User: What is the target, and where does the binder sit on it?

Target sequence: MAAVLPMRPHAWELGAVEFRATPSARFFNPMGSVHGGWAMTMLDTAMGVAAHTTLKPGQTYASLDTSVRFVRPIMGKTGELRILGSVQSRGRRVITVNGRIENESGKLFALGTSACQITDPRSR

Starting binder sequence: MKRLDEDTPAYRLLHASLGGAAAFLRAWRALSRDERRDIRRAFENGDEFVELVMSMGIDQFMVEEGLTADEAERLLEEDA

The predicted pose of the binder on its target:
């Protein structure tokens, strides 16, 4: 499982993260484009990590929803992708986050949004 | 955004955490004693990146293994 991780951490700040990933051949459908599930997993991970950058140790979060829009098919020749996550807003109990999948030159392939509920077990 | 240094223990932990709780634990145990000490000191001193990495690891144990936060933290302690 871990030996085939597609995502590599690249950069971060409070409220935003960037990963790099190249889909392996196993994720392509017979038409030569990447399965939407791969893109959804990349976006969900990047958005979740972005939300985590705003949490204190001991806090957790749970996704309330996740929406993904596929803009362009990712093909075998597309190459390495940038997987971006960023916090849109942070309230007391809910964080909203955005996600993007782009190539090196900034061409957009997919968008994501998510709302995450903050849980602090110490506050019960 | 700050470019991450792939040659640091904290980077290795973050990267492993993307593979789940078991991968994170293996990466933690593969660190040297000095590296684990340095991570703990950075965490106690409020290093933002180390806080991210450790909180993600603890959260994964809670979600994936059903552990309490205290139980997850004990897995990361050196056994006496």
């Amino acid at each position: 499982m871990a030996a085939v991780l597609p995502m590599r951490p690249h950069a971060w700040e409070l409220g935003a993260v960037e990963f790099r990933a190249t889909p392996s051949a196993r994720f392509f459908n017979p038409m030569g484009s990447v399965h939407g599930g791969w893109a959804m997993t990349m976006l969900d991970t990047a958005m979740g990590v972005a939300a985590h950058t705003t949490l204190k140790p001991g806090q957790t979060y749970a996704s309330l929803d996740t929406s993904v829009r596929f803009v362009r098919p990712i093909m075998g020749k597309t190459g390495e992708l940038r997987i971006l996550g960023s916090v849109q807003s942070r309230g007391r109990r809910v964080i909203t986050v955005n996600g993007r999948i782009e190539n090196e030159s900034g061409k957009l392939f997919a968008l994501g949004t998510s709302a995450c509920q903050i849980t602090d077990p110490r506050s019960r | 955004m700050k470019r991450l240094d792939e040659d640091t223990p904290a980077y290795r932990l973050l990267h492993a955490s993307l593979g789940g709780a078991a991968a994170f634990l293996r990466a933690w145990r593969a660190l040297s004693r000095d590296e684990r000490r340095d991570i703990r000191r950075a965490f106690e001193n409020g290093d933002e990146f180390v806080e991210l990495v450790m909180s993600m690891g603890i959260d994964q144990f809670m979600v994936e293994e059903g552990l309490t936060a205290d139980e997850a933290e004990r897995l990361l302690e050196e056994d006496a």

Reply: The target is a PaaI family thioesterase from Alphaproteobacteria. Its site includes a stretch from Met7 to Phe19, mostly strand, a helix bearing Val49, His52 and Thr53, and the segment from Pro57 to Thr60. The 80-residue minibinder meets it mainly through its N-terminal loop and helices 1 and 4. All structures and effects here are computed, with no experimental confirmation. Each step is compared with the reference, the best design so far.

User: What happens with binder Met1 to Leu and Met62 to Gln?

Reply: The pair is predicted to boost binding and becomes the reference. At the binder's tip, Leu1 still lies against target Ala11, Trp12, Glu13, Ala16 and Val17, though it gives up Glu18 and a backbone hydrogen bond to Glu13. On helix 4, Gln62 stays against target Thr60, and its amide adds a hydrogen bond to the Gly58 backbone. Binder Asp59 also gains one to target His52. Either mutation could be responsible.

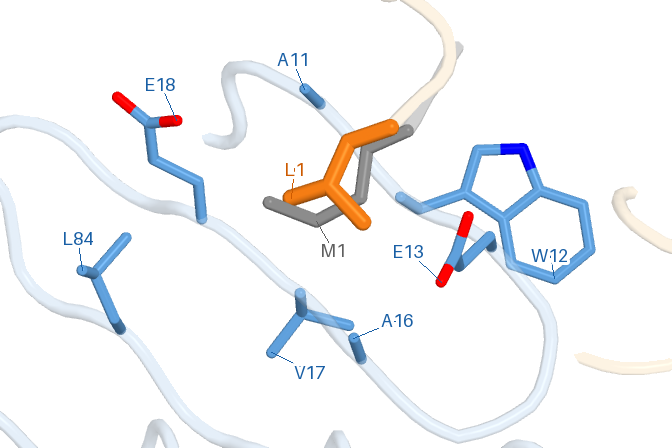
Met1 to Leu beside target Trp12, Glu13 and Val17, with the old side chain gray, the new one orange and target residues blue. Each close-up shows one of several predicted models, with close polar atoms joined by dashes; some don't hold up in repeat predictions, and the text doesn't count them.

User: And Ser55 to Tyr in helix 4, with Asp70 to Gln in helix 5?

Reply: Predicted affinity is much lower. Tyr55 touches target Pro57 as serine did, but neutral Gln70 loses the salt bridge to target Arg122. Other contacts with target Pro57, Gly58 and Thr60 disappear, so the bulky ring may also disturb the local fit.

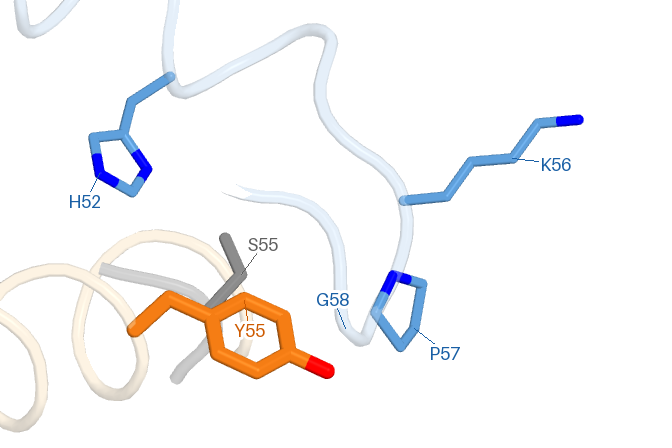
Ser55 to Tyr near target His52 and Pro57.

User: What about Leu1 to Ala and Lys2 to Phe in the N-terminal loop?

Reply: This variant ranks far lower. In the reference, Leu1 covers the target strand while Lys2 pairs backbone to backbone with target Trp12. Alanine offers much less surface for packing, but the variant cannot be placed reliably, so its contacts are unknown.

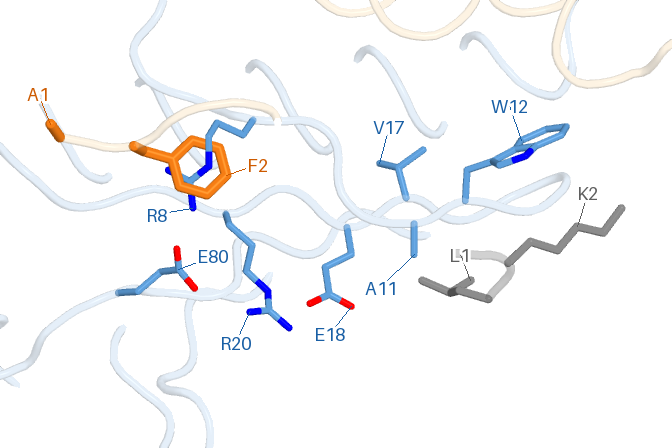
Leu1 to Ala and Lys2 to Phe, laid onto the reference pose near target Ala11, Trp12 and Val17.

User: How do Leu52 to Ile and Gln62 to Ser fare in helix 4?

Reply: Computed binding goes down sharply. Ile52 keeps target Trp12 and Thr53 but loses His52, perhaps because it branches closer to the backbone than leucine. The short Ser62 no longer holds target Gly58 or Thr60.

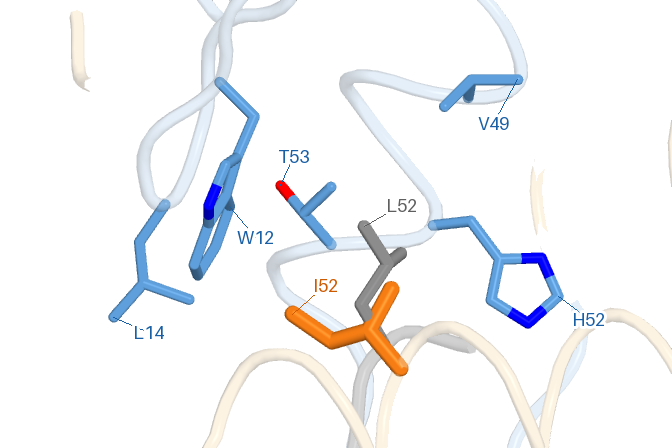
Binder Leu52 to Ile among target Trp12, His52 and Thr53.

User: What comes of Leu18 to Tyr in helix 1 and Glu73 to Gly in helix 5?

Reply: They are predicted to diminish binding greatly. Leu18 had occupied a nonpolar patch of target Met7, Pro9 and Phe19, and Glu73 had paired with target Arg122. Tyrosine may crowd the patch, while glycine removes a charge and tends to loosen helices. The variant's position is too uncertain to check either idea.

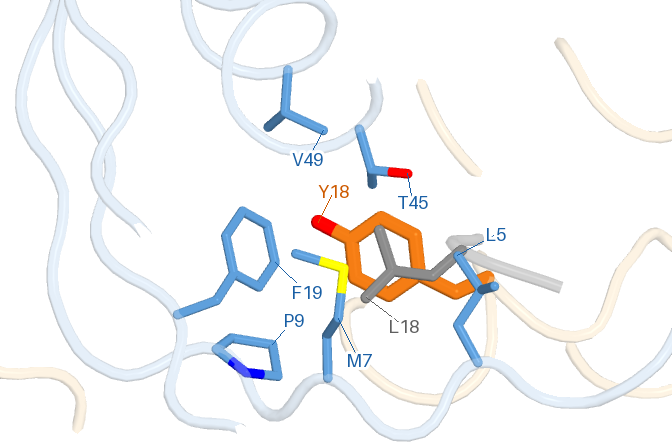
Leu18 to Tyr by target Met7, Pro9 and Phe19.

User: And Asp38 to Ser in helix 3, with Leu52 to Phe?

Reply: Predicted affinity is higher, and both mutations carry forward. Phe52 keeps target Trp12, His52 and Thr53 and also reaches Val49, which binder Met56 lets go. A broad, nonpolar ring plausibly fills this space better. Binder position 38 has no lasting target contact before or after, though an indirect contribution is possible.

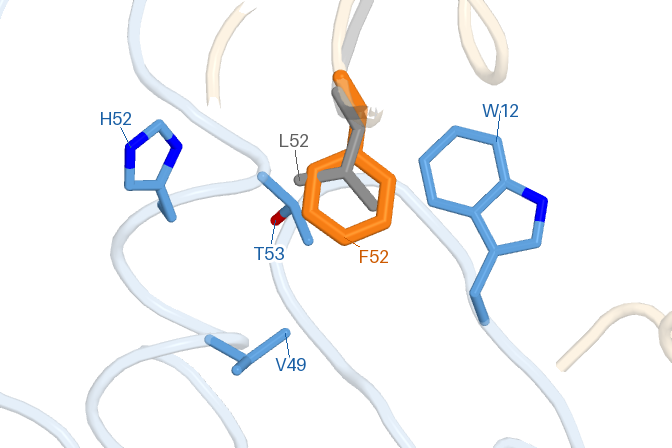
Binder Leu52 to Phe among target Trp12, Val49, His52 and Thr53.

User: What about Gly19 to Tyr in helix 1, with Phe52 to Val?

Reply: That step ranks far lower. Tyr19 adds a hydrogen bond to the target's Leu5 backbone, but little Val52 retains only target Thr53. Binder Leu18 also slips off target Met7 and Pro9. The lost nonpolar packing probably outweighs the new bond.

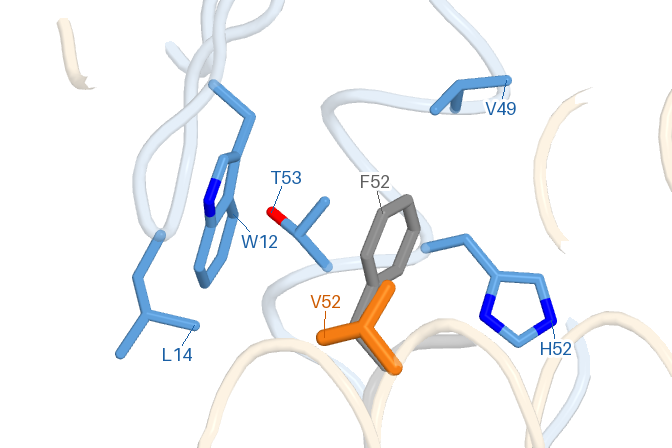
Binder Phe52 to Val with target Trp12, Val49, His52 and Thr53.

User: How about Leu1 to Tyr, with Phe43 to Val in helix 3?

Reply: Computed binding goes down a long way. Tyr1 forms hydrogen bonds with target Glu13 and Glu18 but leaves Trp12, and the smaller Val43 loses target Pro57. The salt bridge from binder Glu73 to target Arg122 also goes, so the losses extend beyond the mutated positions.

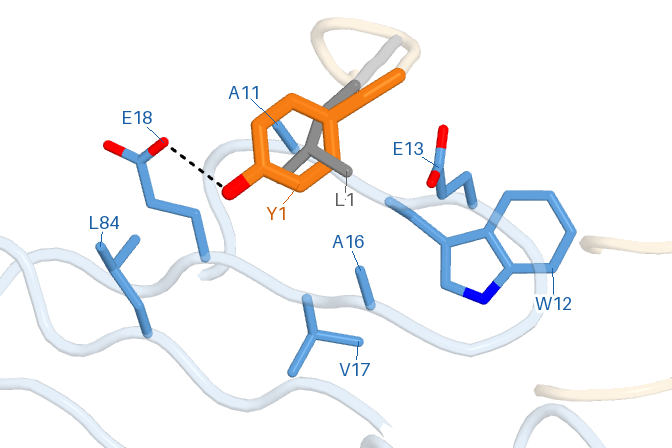
Leu1 to Tyr near target Trp12, Glu13 and Glu18.

User: What do Lys2 to Met and, in helix 4, Met56 to His do?

Reply: They are predicted to diminish binding. Met2 preserves the backbone bond to target Trp12, which needs no particular side chain. His56 keeps target His52 and adds Val49, but neighboring binder Ser55 loses target His52 and Pro57, and binder Leu18 loses target Met7. Those indirect losses may explain the drop.

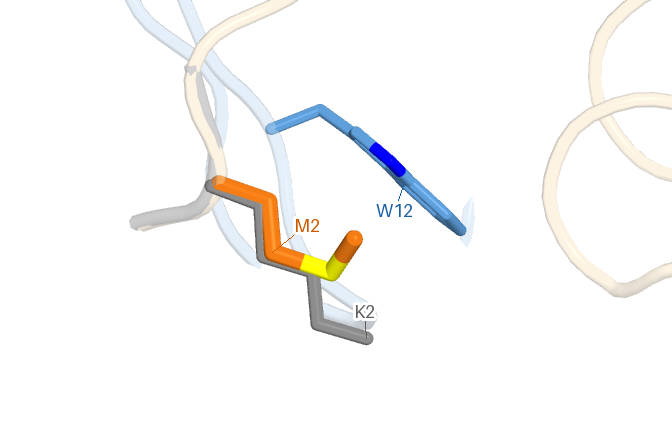
Lys2 to Met beside target Trp12.

User: And Asp59 to Ala with Phe61 to Leu, both in helix 4?

Reply: This design ranks higher and becomes the reference. Ala59 rests on target Thr60, giving up aspartate's hydrogen bond to His52. Binder Ser55 now bonds to target His52 through backbone, binder Met56 regains target Val49, and binder Gln62 settles against target Gly58. Position 61 makes no steady target contact with either side chain. The helix may seat better, through either mutation.

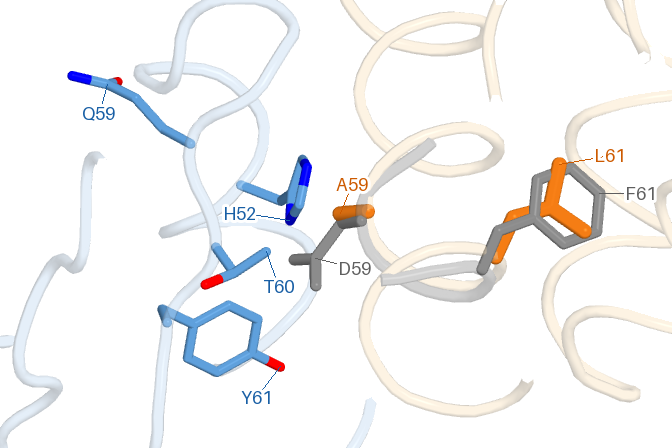
Asp59 to Ala and Phe61 to Leu, with target His52 and Thr60.

User: What about Phe49 to Ile and Met56 to His on that helix?

Reply: Predicted affinity is lower. Ile49 still meets target Trp12, though without an aromatic face. His56 keeps target His52 but loses Val49, and binder Glu48 leaves target Leu14. Flexible methionine may fit better than a polar ring, although neither histidine step isolates that effect.

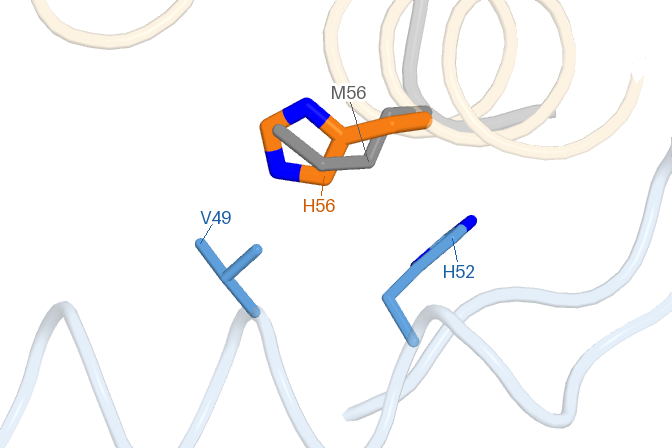
Met56 to His near target Val49 and His52.

User: How do Met56 to Gln and Ala59 to Tyr compare?

Reply: Computed binding goes down. Tyr59 adds contacts with target His52 and Tyr61, including a hydrogen bond to the latter's backbone. However, polar Gln56 loses target Val49, while binder Glu51 and Val63 part from target Pro57 and Thr60, respectively. The larger ring may gain its contacts at its neighbors' expense.

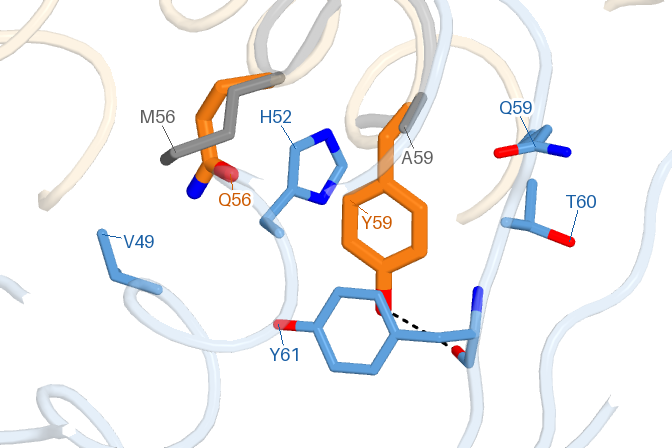
Met56 to Gln and Ala59 to Tyr near target Val49, His52, Thr60 and Tyr61.

User: And Lys2 to Thr with Gln62 to Met?

Reply: The ranking is essentially unchanged, so the reference stays. Thr2 maintains the backbone pairing with target Trp12. Met62 trades the hydrogen bond to target Gly58 for contact with Pro121, while still touching Gly58 and Thr60. That bond seems dispensable.

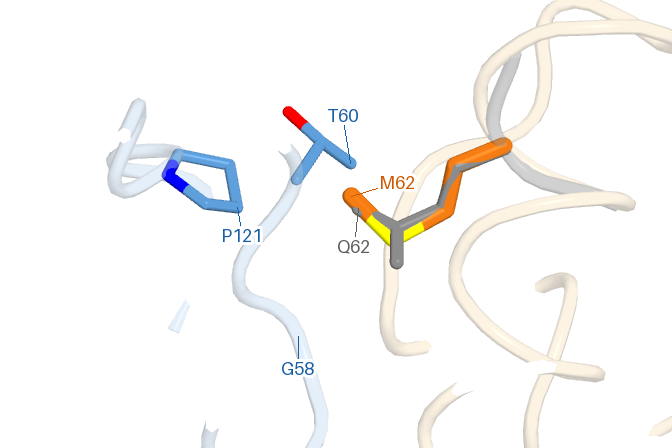
Gln62 to Met beside target Gly58, Thr60 and Pro121.

User: What happens with Leu18 to Met and Phe52 to Tyr?

Reply: Predicted affinity is far lower. Met18 holds target Met7 and Phe19 but misses Pro9. Tyr52 has the same partners as phenylalanine, though its hydroxyl may be costly to bury. The binder's N-terminal loop also loses Leu1's contact with target Trp12 and Arg3's hydrogen bond to target His10.

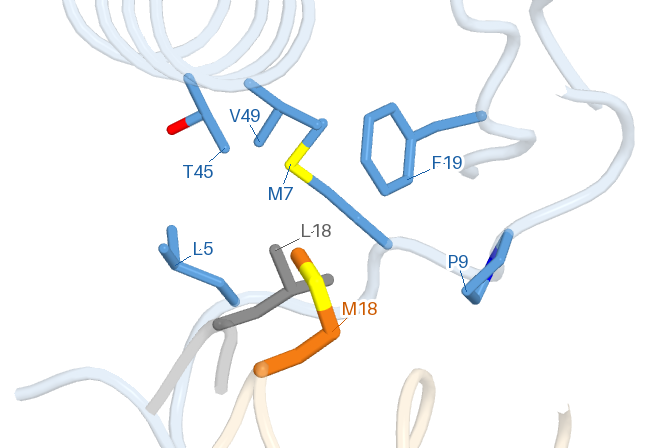
Leu18 to Met by target Met7, Pro9 and Phe19.

User: What about Phe49 to Asp and Asp70 to His?

Reply: Together they are predicted to diminish binding severely. Asp49 replaces aromatic packing against target Trp12 with a hydrogen bond, probably a poor return for drawing a charge out of water. His70 loses the salt bridge to target Arg122, and binder Phe52 separates from target His52.

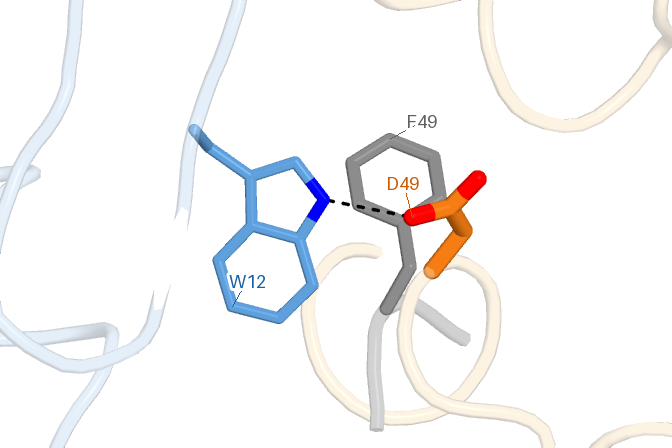
Binder Phe49 to Asp beside target Trp12.

User: And Asn45 to Arg in helix 3, with Ala59 to Asp?

Reply: Computed binding holds about level, and neither mutation is kept. Binder position 45 stays without a stable target partner. Asp59 forms hydrogen bonds to target His52 and the Tyr61 backbone, while binder Ser55 loses its backbone bond to target His52. This near tie cautions against crediting alanine alone for the earlier gain.

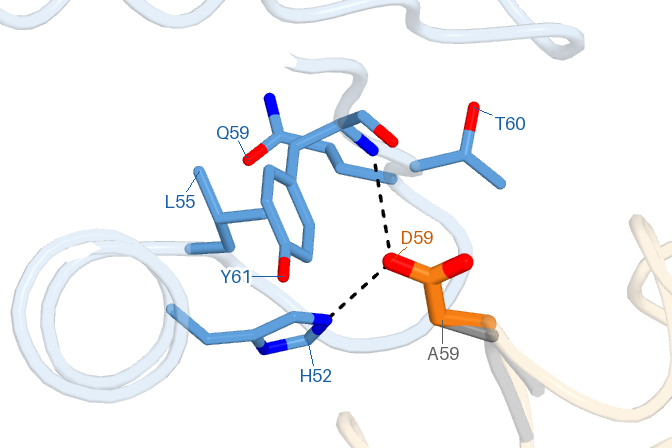
Ala59 to Asp near target His52, Thr60 and Tyr61.

User: How do Ser55 to His and Asp70 to Trp fare?

Reply: The pair ranks lower. His55 stays on target Pro57 but loses the backbone bond to His52, and uncharged Trp70 gives up target Arg122. Binder Phe43 and Glu51 both leave target Pro57, possibly displaced by the larger residue at 55.

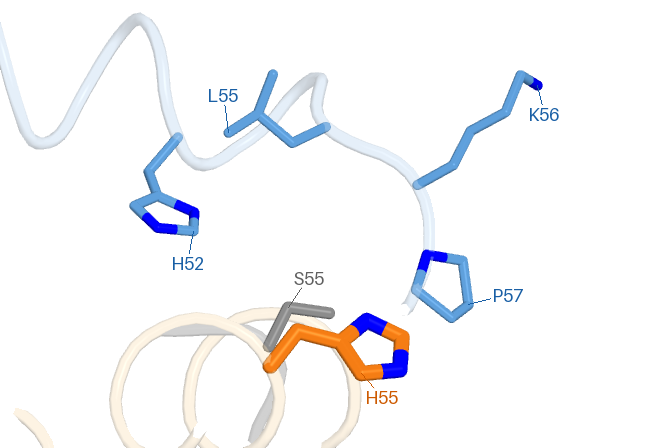
Ser55 to His near target His52 and Pro57.

User: What about Leu1 to Met and Ser55 to Arg?

Reply: Predicted affinity is lower. Met1 recovers target Glu18 and the backbone bond to Glu13. Arg55 touches target Pro57 but loses the bond to His52, and binder Phe43 and Glu51 again leave that proline. The repetition suggests crowding at 55, though Met1 may contribute.

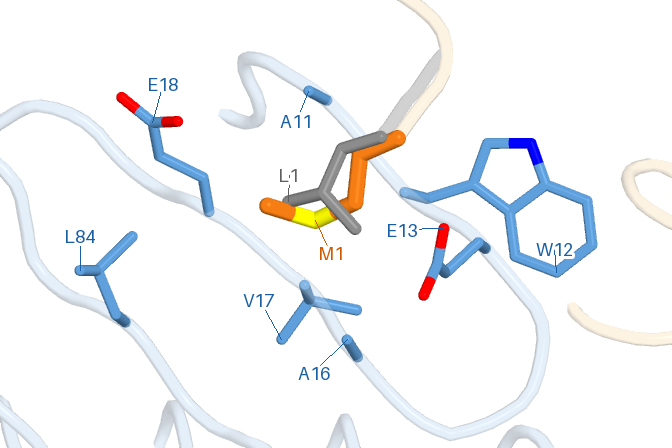
Leu1 to Met beside target Trp12, Glu13 and Glu18.

User: Which design is best overall?

Reply: It carries Met1 to Leu, Asp38 to Ser, Leu52 to Phe, Asp59 to Ala, Phe61 to Leu and Met62 to Gln. It ranks far higher than the start, and its interface is confidently predicted.

Final sequence: LKRLDEDTPAYRLLHASLGGAAAFLRAWRALSRDERRSIRRAFENGDEFVEFVMSMGIAQLQVEEGLTADEAERLLEEDA

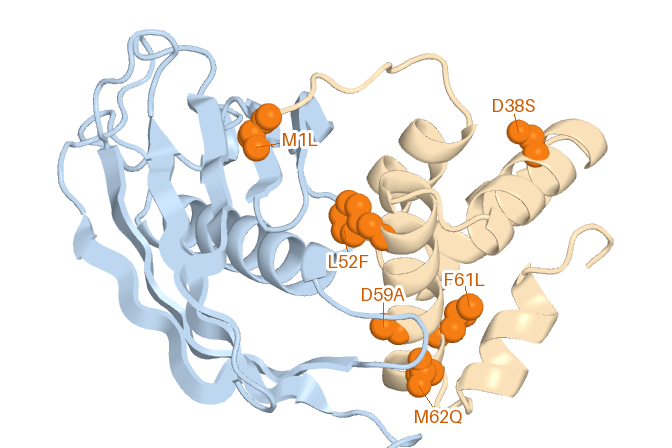
The final complex, with the target pale blue, the binder pale orange and side chains that differ from the start as orange spheres.

User: What does this target want from a binder?

Reply: Since the mutations come in pairs, individual preferences are inferences. Along the target strand, the predictions favor backbone pairing through binder positions 2 and 4, with leucine at 1. Binder Tyr11, Leu14, His15 and Leu18 gather around target Pro9, and leucine looks preferable to tyrosine or methionine at 18.

On helix 4, they favor nonpolar packing: Phe49 and Phe52 against target Trp12, with Phe52 and Met56 covering target Val49 and His52. A small serine at binder 55 appears to leave room for binder Phe43 and Glu51 at target Pro57. On helix 5, acidic Asp70 and Glu73 complement target Arg122. The binder seems to tolerate alanine or aspartate at 59, and glutamine or methionine at 62.

The predictions argue against alanine or tyrosine at binder 1, bulk at 55, polar replacements at 56, and isoleucine, valine or tyrosine at 52. They also disfavor removing the rings at 43 and 49 or the charges at 70 and 73, and giving up packing on target Trp12 for extra hydrogen bonds.